User: How does a small protein grip a surface where acidic side chains and exposed loop backbone lie beside aromatic rings? Polar groups need partners to replace the water they lose, while rings need something to lie against. My target is a 2Fe-2S ferredoxin-type domain-containing protein from Cyanobacteriota, and my starting design is an 88-residue minibinder.

Target: MTVKVQFLPHSITIEAQPGELILEVAQKAGVFIPTGCLMGSCHACEVELGEGNPVCSCIKVIPAGSDFLNIYVYSDPVW

Starting design: PPIYRVRLIAIKEDGTEEVIDLPLREGQSERRRFRLKKGRSVVVFVKVLDGEIKIQVQDREGRKVDVTFTSRSATVDVNELAERAANQ

Computed backbone of the complex, before any changes:
């Protein structure tokens, strides 16, 4: 079963399979997600799924059980 | 070395108040996520850069508000900044 994934605020949609790494799906879609520690401890790669569930995109996979998923991405400030 | 102190105050979606105190040195960063009233989700970014406290609030729609404090302490009303971002 494919999942239609929408990255926001970019408004970019891509089809993905359950079990694919969220960070890799974002890369396929051309959506930049900041990374830092690569181990999920610094929260730089954190995104929000659906109704606001935060997950680390560098370790979390696309969940099964839905045909549609919004993923909200925050950008590191440039200072 | 100087310590900068940032207090974040938010009234959460459930109506409770959250207060987060962040001690920081020059060059350090913090981020904190809040779920606020009216269904707003925001991330607050904090950094001390060149002796100043830099604050940015981002919402789910990519709207941003930046605030800078030139003192060694700052108290931030997260709800006010989130409202400001939403009204851009």
């Amino acid at each position: 079963m494919t999942v239609k994934v929408q990255f926001l605020p970019h408004s970019i949609t891509i089809e993905a399979q359950p079990g694919e790494l969220i960070l890799e799906v974002a890369q396929k879609a051309g959506v930049f997600i900041p990374t830092g520690c690569l181990m999920g401890s610094c929260h730089a790669c954190e995104v929000e799924l659906g109704e606001g569930n935060p997950v680390c995109s560098c370790i979390k996979v696309i969940p099964a059980g839905s045909d549609f998923l919004n993923i909200y991405v925050y950008s590191d400030p440039v200072w | 070395p100087p310590i900068y102190r940032v207090r974040l105050i938010a009234i959460k979606e459930d109506g409770t108040e959250e207060v987060i105190d962040l001690p920081l040195r020059e060059g350090q960063s913090e981020r904190r996520r809040f779920r606020l009233k009216k269904g707003r989700s925001v991330v607050v970014f904090v950094k001390v850069l060149d002796g100043e406290i830099k604050i940015q609030v981002q919402d789910r729609e990519g709207r941003k508000v930046d605030v800078t404090f030139t003192s060694r302490s700052a108290t931030v009303d997260v709800n006010e900044l989130a409202e400001r971002a939403a009204n851009q």

Reply: The structures and binding effects here all come from computation, with nothing measured. The binder meets the target mainly through strands 3, 4 and 5 and the loop after strand 5. Each variant is built on and compared with the current lead, initially your starting design.

User: Binder Q58, on strand 5, rests against target Y74 and S75 and hydrogen-bonds to the S75 backbone. Q to E at position 58: keep or toss?

Reply: Toss; predicted binding worsens greatly. No reliable bound arrangement emerges. Glutamate lacks the amide's hydrogen-bond donor and brings negative charge to an acidic surface, either of which could be responsible.

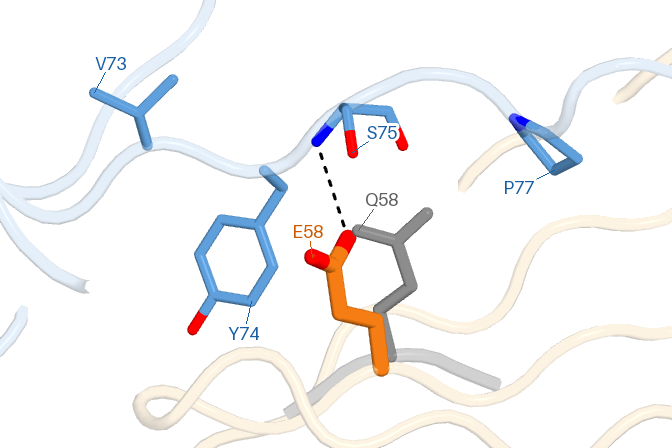
Q to E at position 58 near target Y74 and S75, with the old side chain gray, the new one orange and target residues blue. Here and below, any dashes link polar atoms that lie close in one sampled model; a bond that most other predictions lack is treated as absent in the text.

User: Binder L49, on strand 4, lies against target W79. What's the effect of L to V at position 49?

Reply: Neutral, as predicted, so the leucine stays. The shorter valine only grazes W79, suggesting that close contact from this position matters little.

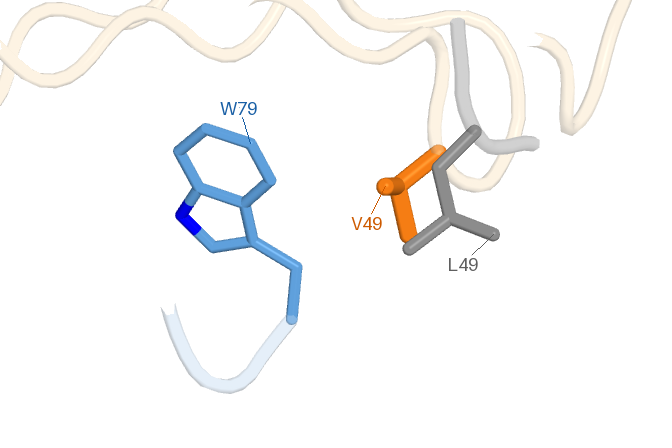
L to V at position 49, beside target W79.

User: Binder K54, on strand 5, also meets target W79. Is the effect of K to F at position 54 positive, negative or null?

Reply: Null for computed affinity, and the current lead stands. Phenylalanine still contacts W79, while binder R31 loses its hydrogen bond to the target's H43 backbone. A ring apparently offers no net advantage over lysine's hydrocarbon stem.

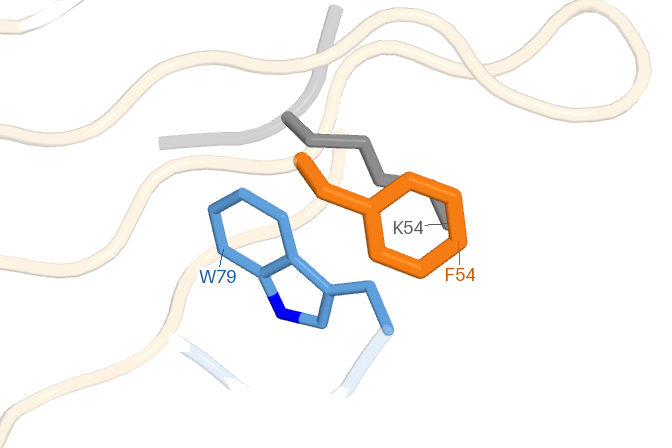
K to F at position 54, beside target W79.

User: What does K to M at position 54, at that same contact, do to affinity?

Reply: Nothing meaningful; predicted affinity holds steady and the lysine stays. Methionine also lies against target W79, and binder R31 again loses its bond to target H43. Several long or bulky side chains seem to serve equally here.

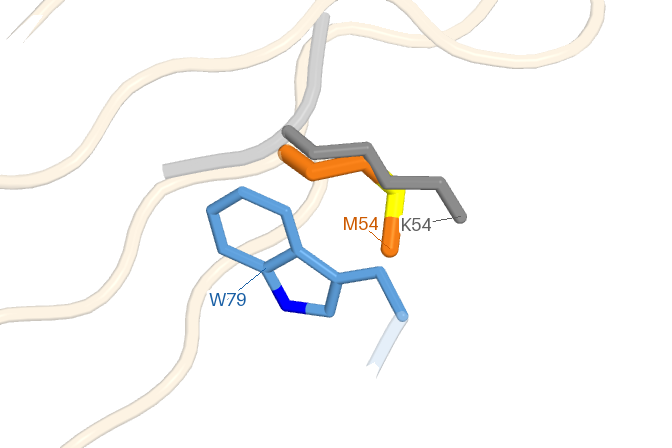
K to M at position 54, beside target W79.

User: Binder E61, in the loop, just brushes target P9. Is E to R at position 61 a gain or a loss?

Reply: Seemingly neither; a wash in the predictions, so it is not adopted. Arginine likewise skims P9, and binder R31's bond to target H43 disappears. Charge alone probably counts for little at this position.

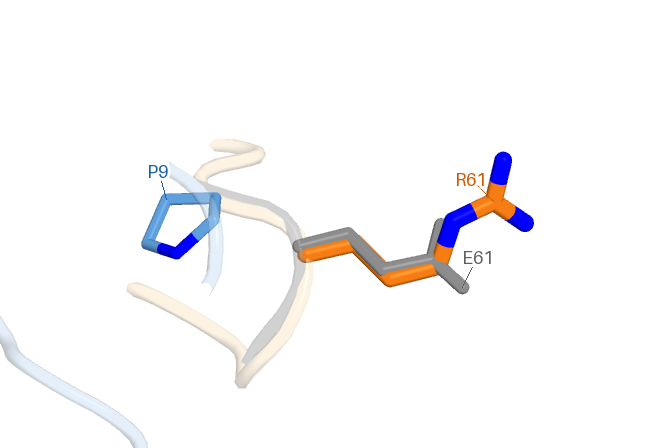
E to R at position 61, near target P9.

User: Binder D59, on strand 5, has only marginal contact with target Y74. D to V at position 59: keep or toss?

Reply: Toss; modelled binding is far worse, and the binder cannot be placed with confidence. The aspartate's faint contact doesn't explain so large a loss.

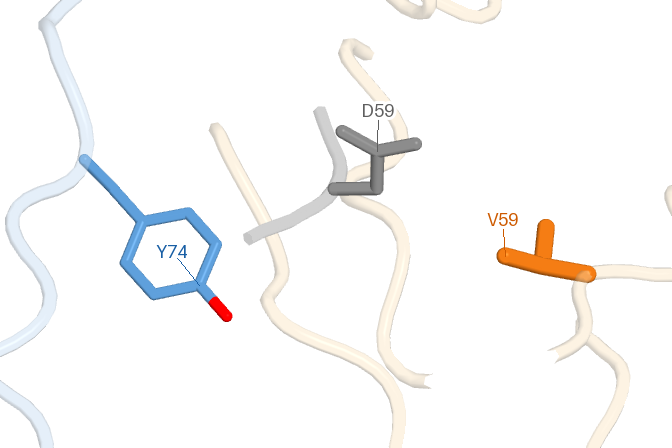
D to V at position 59, overlaid on the earlier design's pose near target Y74.

User: Binder R31, on strand 3, forms a salt bridge with target D76 and a hydrogen bond to the H43 backbone. What's the effect of R to L at position 31?

Reply: Negative, by prediction. Leucine makes neither bond and merely brushes H43. Elsewhere, binder F45 and K64 gain contacts while binder R33 and Q58 lose some. Losing the charge pair is a likely cause.

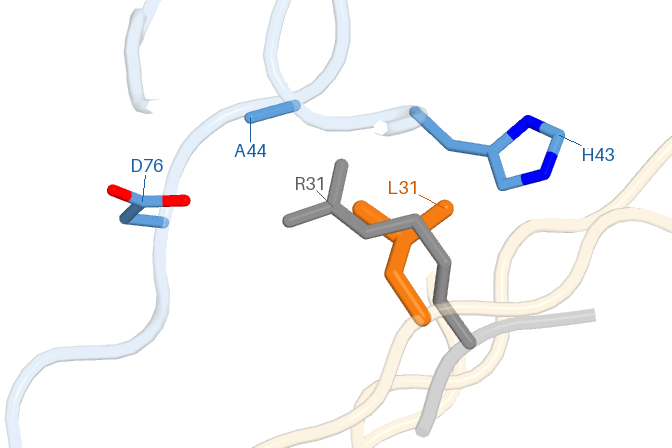
R to L at position 31, with target H43, A44 and D76.

User: Binder R60, in the loop, pairs with target E48, hydrogen-bonds to the G50 backbone and leans on Y72. Is R to F at position 60 positive, negative or null?

Reply: Strongly negative for predicted affinity, with no dependable model of the complex. Phenylalanine might suit a neighboring tyrosine, but it cannot supply the charge or hydrogen bond that this spot appears to need.

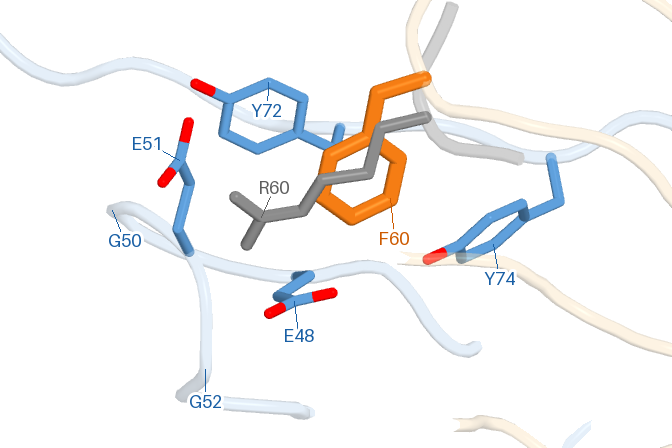
R to F at position 60, with target E48, G50 and Y72.

User: Back at binder R31, the partner of target D76 and H43, what does R to F at position 31 do to affinity?

Reply: Lowers it, as computed. The ring settles against H43, but the salt bridge is gone, and binder R35 loses its bond to the target's E51 backbone. Added packing apparently cannot repay those polar losses.

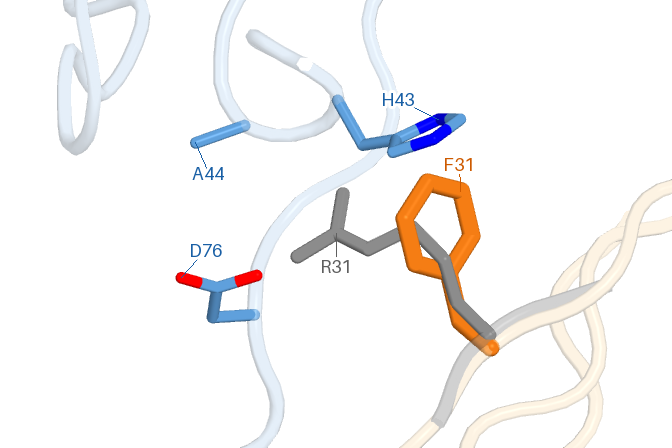
R to F at position 31, with target H43, A44 and D76.

User: Is R to W at position 31, replacing that same arginine, a gain or a loss?

Reply: Seemingly a large loss, with no convincing bound structure predicted. Tryptophan also lacks the charge to pair with target D76, and its greater bulk may be harder to fit than leucine or phenylalanine.

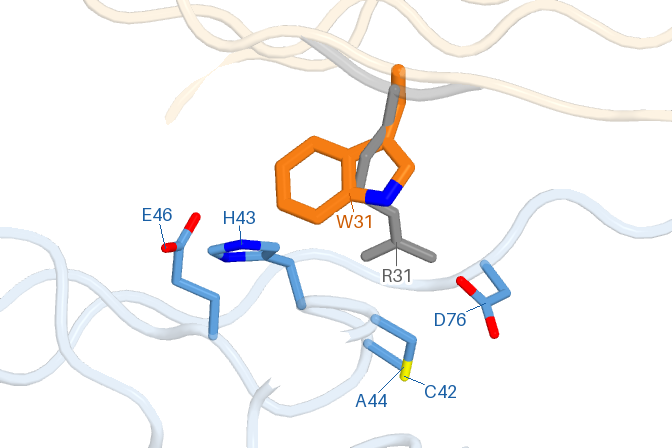
R to W at position 31, overlaid on the earlier design's pose near target H43, E46 and D76.

User: Returning to binder D59 and its light touch on target Y74, D to I at position 59: keep or toss?

Reply: Toss; expected binding falls sharply, and the binder's placement is uncertain. As with valine, the contacts offer no explanation. The aspartate might support the binder's own shape between Q58 and R60.

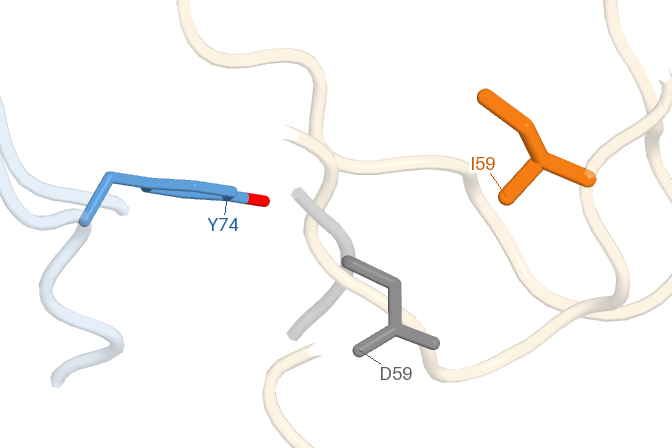
D to I at position 59, overlaid on the earlier design's pose near target Y74.

User: What's the effect of R to D at position 60, where the arginine engages target E48, G50 and Y72?

Reply: Negative, and heavily so in the predictions. There is no trustworthy complex to inspect. Aspartate is short and would likely repel E48, which fits the phenylalanine variant in suggesting a need for a long, positive side chain.

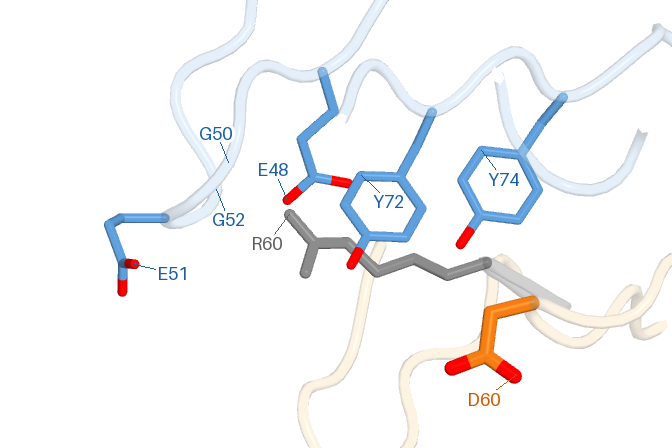
R to D at position 60, with target E48, G50 and Y72.

User: Binder Q56, on strand 5, sits against target P77 and W79. Is Q to L at position 56 positive, negative or null?

Reply: Negative for modelled affinity. Leucine keeps W79 but loses P77, and binder L49 no longer rests on W79. Glutamine's shape or polar tip may fit here better than a purely hydrophobic group.

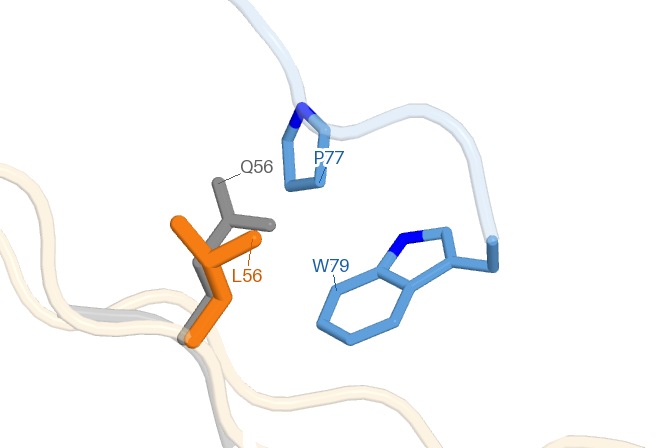
Q to L at position 56, with target P77 and W79.

User: Binder S41, on strand 4, sits at the fringe of target E48 and Y74. What does S to G at position 41 do to affinity?

Reply: Lowers it, by prediction, so the starting design remains the current lead. Glycine retains only a glancing contact with Y74. Removing the side chain may loosen the strand, and it leaves nothing to offer E48.

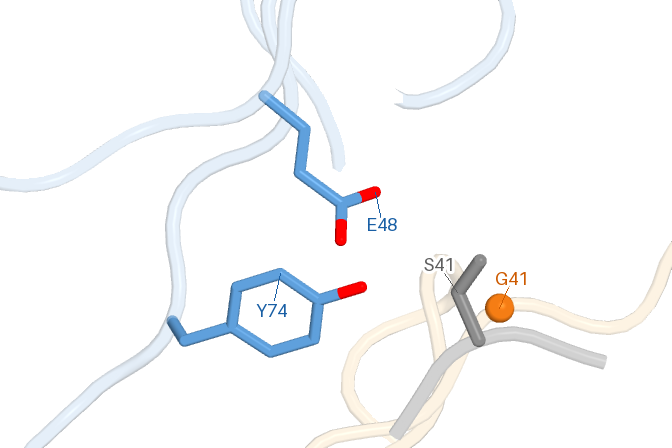
S to G at position 41, with target E48 and Y74.

User: Is E to Y at position 61, where the glutamate hardly reaches target P9, a gain or a loss?

Reply: Seemingly a gain; predicted binding improves, and this variant becomes the current lead. The tyrosine lies against target Y72. New hydrogen bonds join binder R35 to the target's G52 backbone and the binder's S41 backbone to target Y74. Binder F45 meets target D76, while binder R31 loses its bond to target H43. Since arginine here makes no difference, the benefit probably comes from the ring's packing more than from removing an acid.

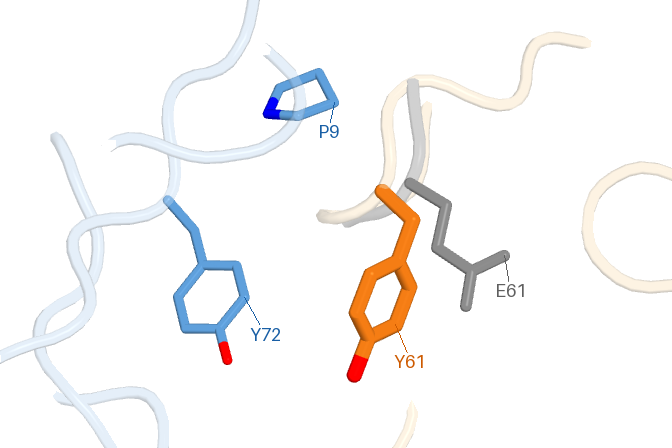
E to Y at position 61, with target P9 and Y72.

User: With Y61 carried forward in the binder, its R31 still pairs with target D76. R to Q at position 31: keep or toss?

Reply: Toss; computed binding worsens. Glutamine only skims target H43 and D76, binder R33 rearranges its contacts, and binder F45 parts from target W79. Polarity seems insufficient, as every replacement here gives up the salt bridge and fares worse.

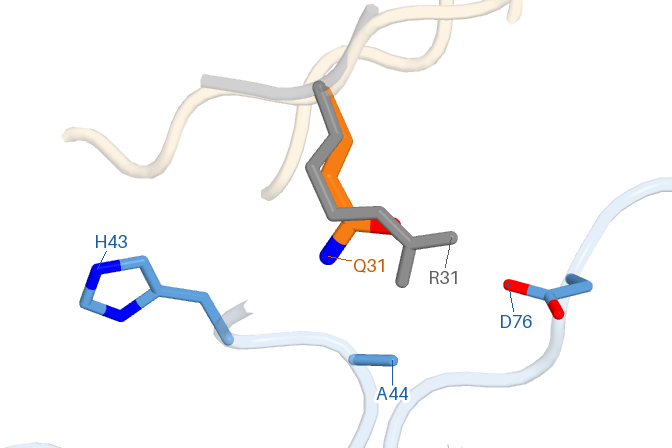
R to Q at position 31, with target H43, A44 and D76.

User: Binder Q56 still lies against target P77 and W79. What's the effect of Q to F at position 56?

Reply: Negative, as modelled. Phenylalanine keeps both partners, so the contacts don't account for the drop. Together with the leucine variant, it hints that the flexible, polar glutamine is preferred.

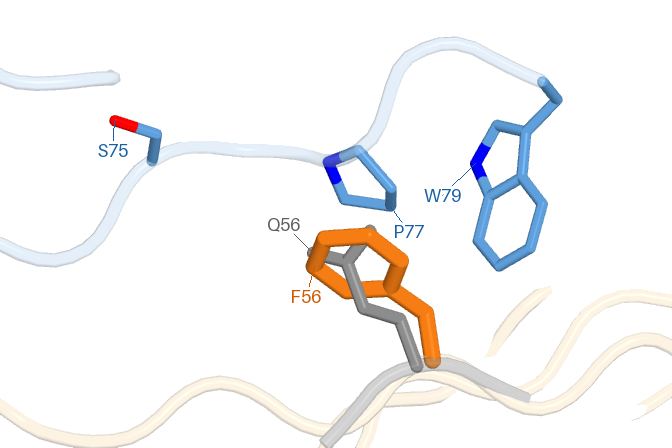
Q to F at position 56, with target S75, P77 and W79.

User: Binder D59 still only grazes target Y74. Is D to M at position 59 positive, negative or null?

Reply: Negative, with a large predicted loss. Methionine also grazes Y74. Binder R33 shifts its packing from target E48 and P54 to E46, binder R35 loses its bond to target E51, and binder S41 gains one to target E48. Methionine is unbranched, so branching alone cannot explain the losses here. An indirect structural role for aspartate would fit all three mutations.

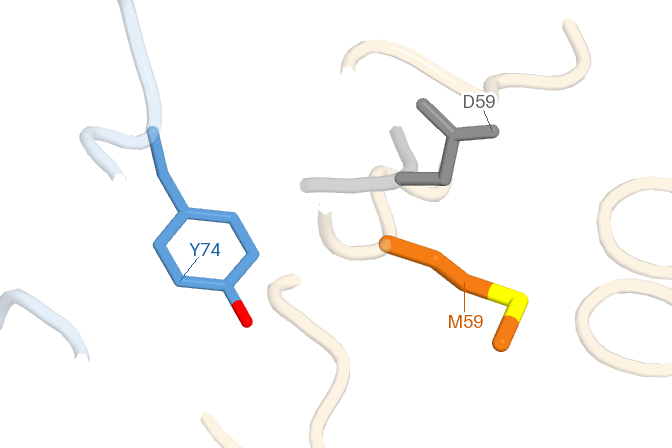
D to M at position 59, near target Y74.

User: In the current lead, binder S41 hydrogen-bonds through its backbone to target Y74. What does S to R at position 41 do to affinity?

Reply: Raises it, by prediction, making this variant the current lead. In place of that bond, arginine forms salt bridges with target E48 and E51, lies along E51, and hydrogen-bonds to the E51 and G52 backbone. Binder R33 gains contacts with the target's E46 backbone and Y74, and binder R35 bonds to target N53, though binder R33 and F45 give up some packing. Arginine's reach and charge probably let it satisfy both the acids and the backbone of this loop.

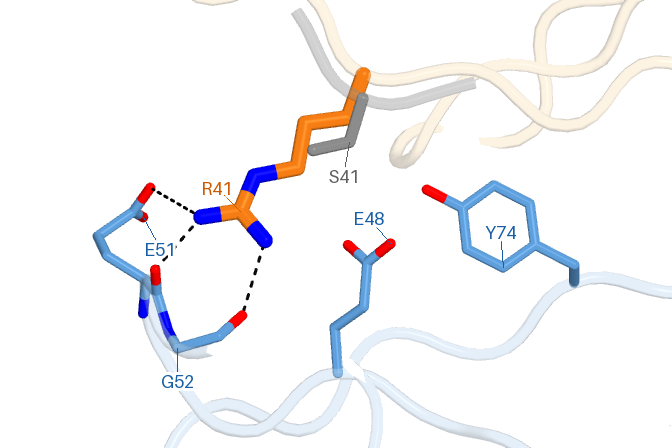
S to R at position 41, with target E48, E51, G52 and Y74.

User: Which design is best overall?

Reply: The one combining E to Y at position 61 with S to R at position 41. Its predicted binding is far better than the starting design's, and its interface is modelled with confidence.

Final design: PPIYRVRLIAIKEDGTEEVIDLPLREGQSERRRFRLKKGRRVVVFVKVLDGEIKIQVQDRYGRKVDVTFTSRSATVDVNELAERAANQ

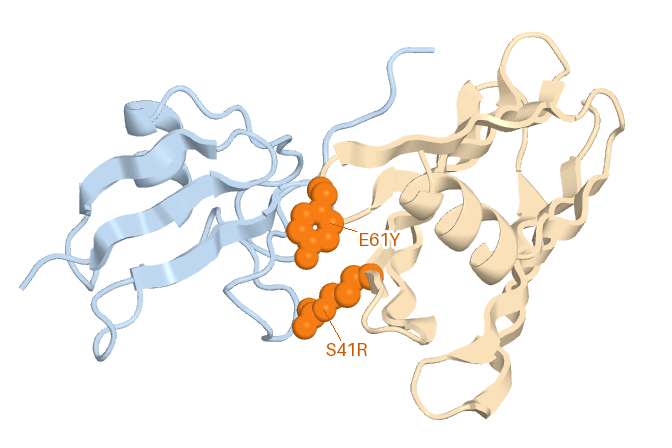
The whole final complex, with the target pale blue, the binder pale orange and the side chains that differ from the start as orange spheres.

User: What does this target want from a binder?

Reply: The predictions favor long, positive hydrogen-bond donors facing its acidic loops. Binder R31 pairs with target D76, while binder R33, R35, R41 and R60 engage the target's stretch from E46 to P54. Placement matters, since arginine at binder position 61 finds no acidic partner and adds nothing, whereas tyrosine there reaches target Y72.

Binder V43 and F45 cover target Y74 and P77, though no mutation tests them. Beside them, glutamine is favored at binder positions 56 and 58. Binder positions 49 and 54, around target W79, tolerate the nonpolar replacements tried.

The predictions disfavor removing the arginine at binder position 31 or 60, placing an acid at 58 or 60, using glycine at 41, and putting hydrophobic side chains at 56 or 59. Aspartate is favored at 59 even though it scarcely meets the target.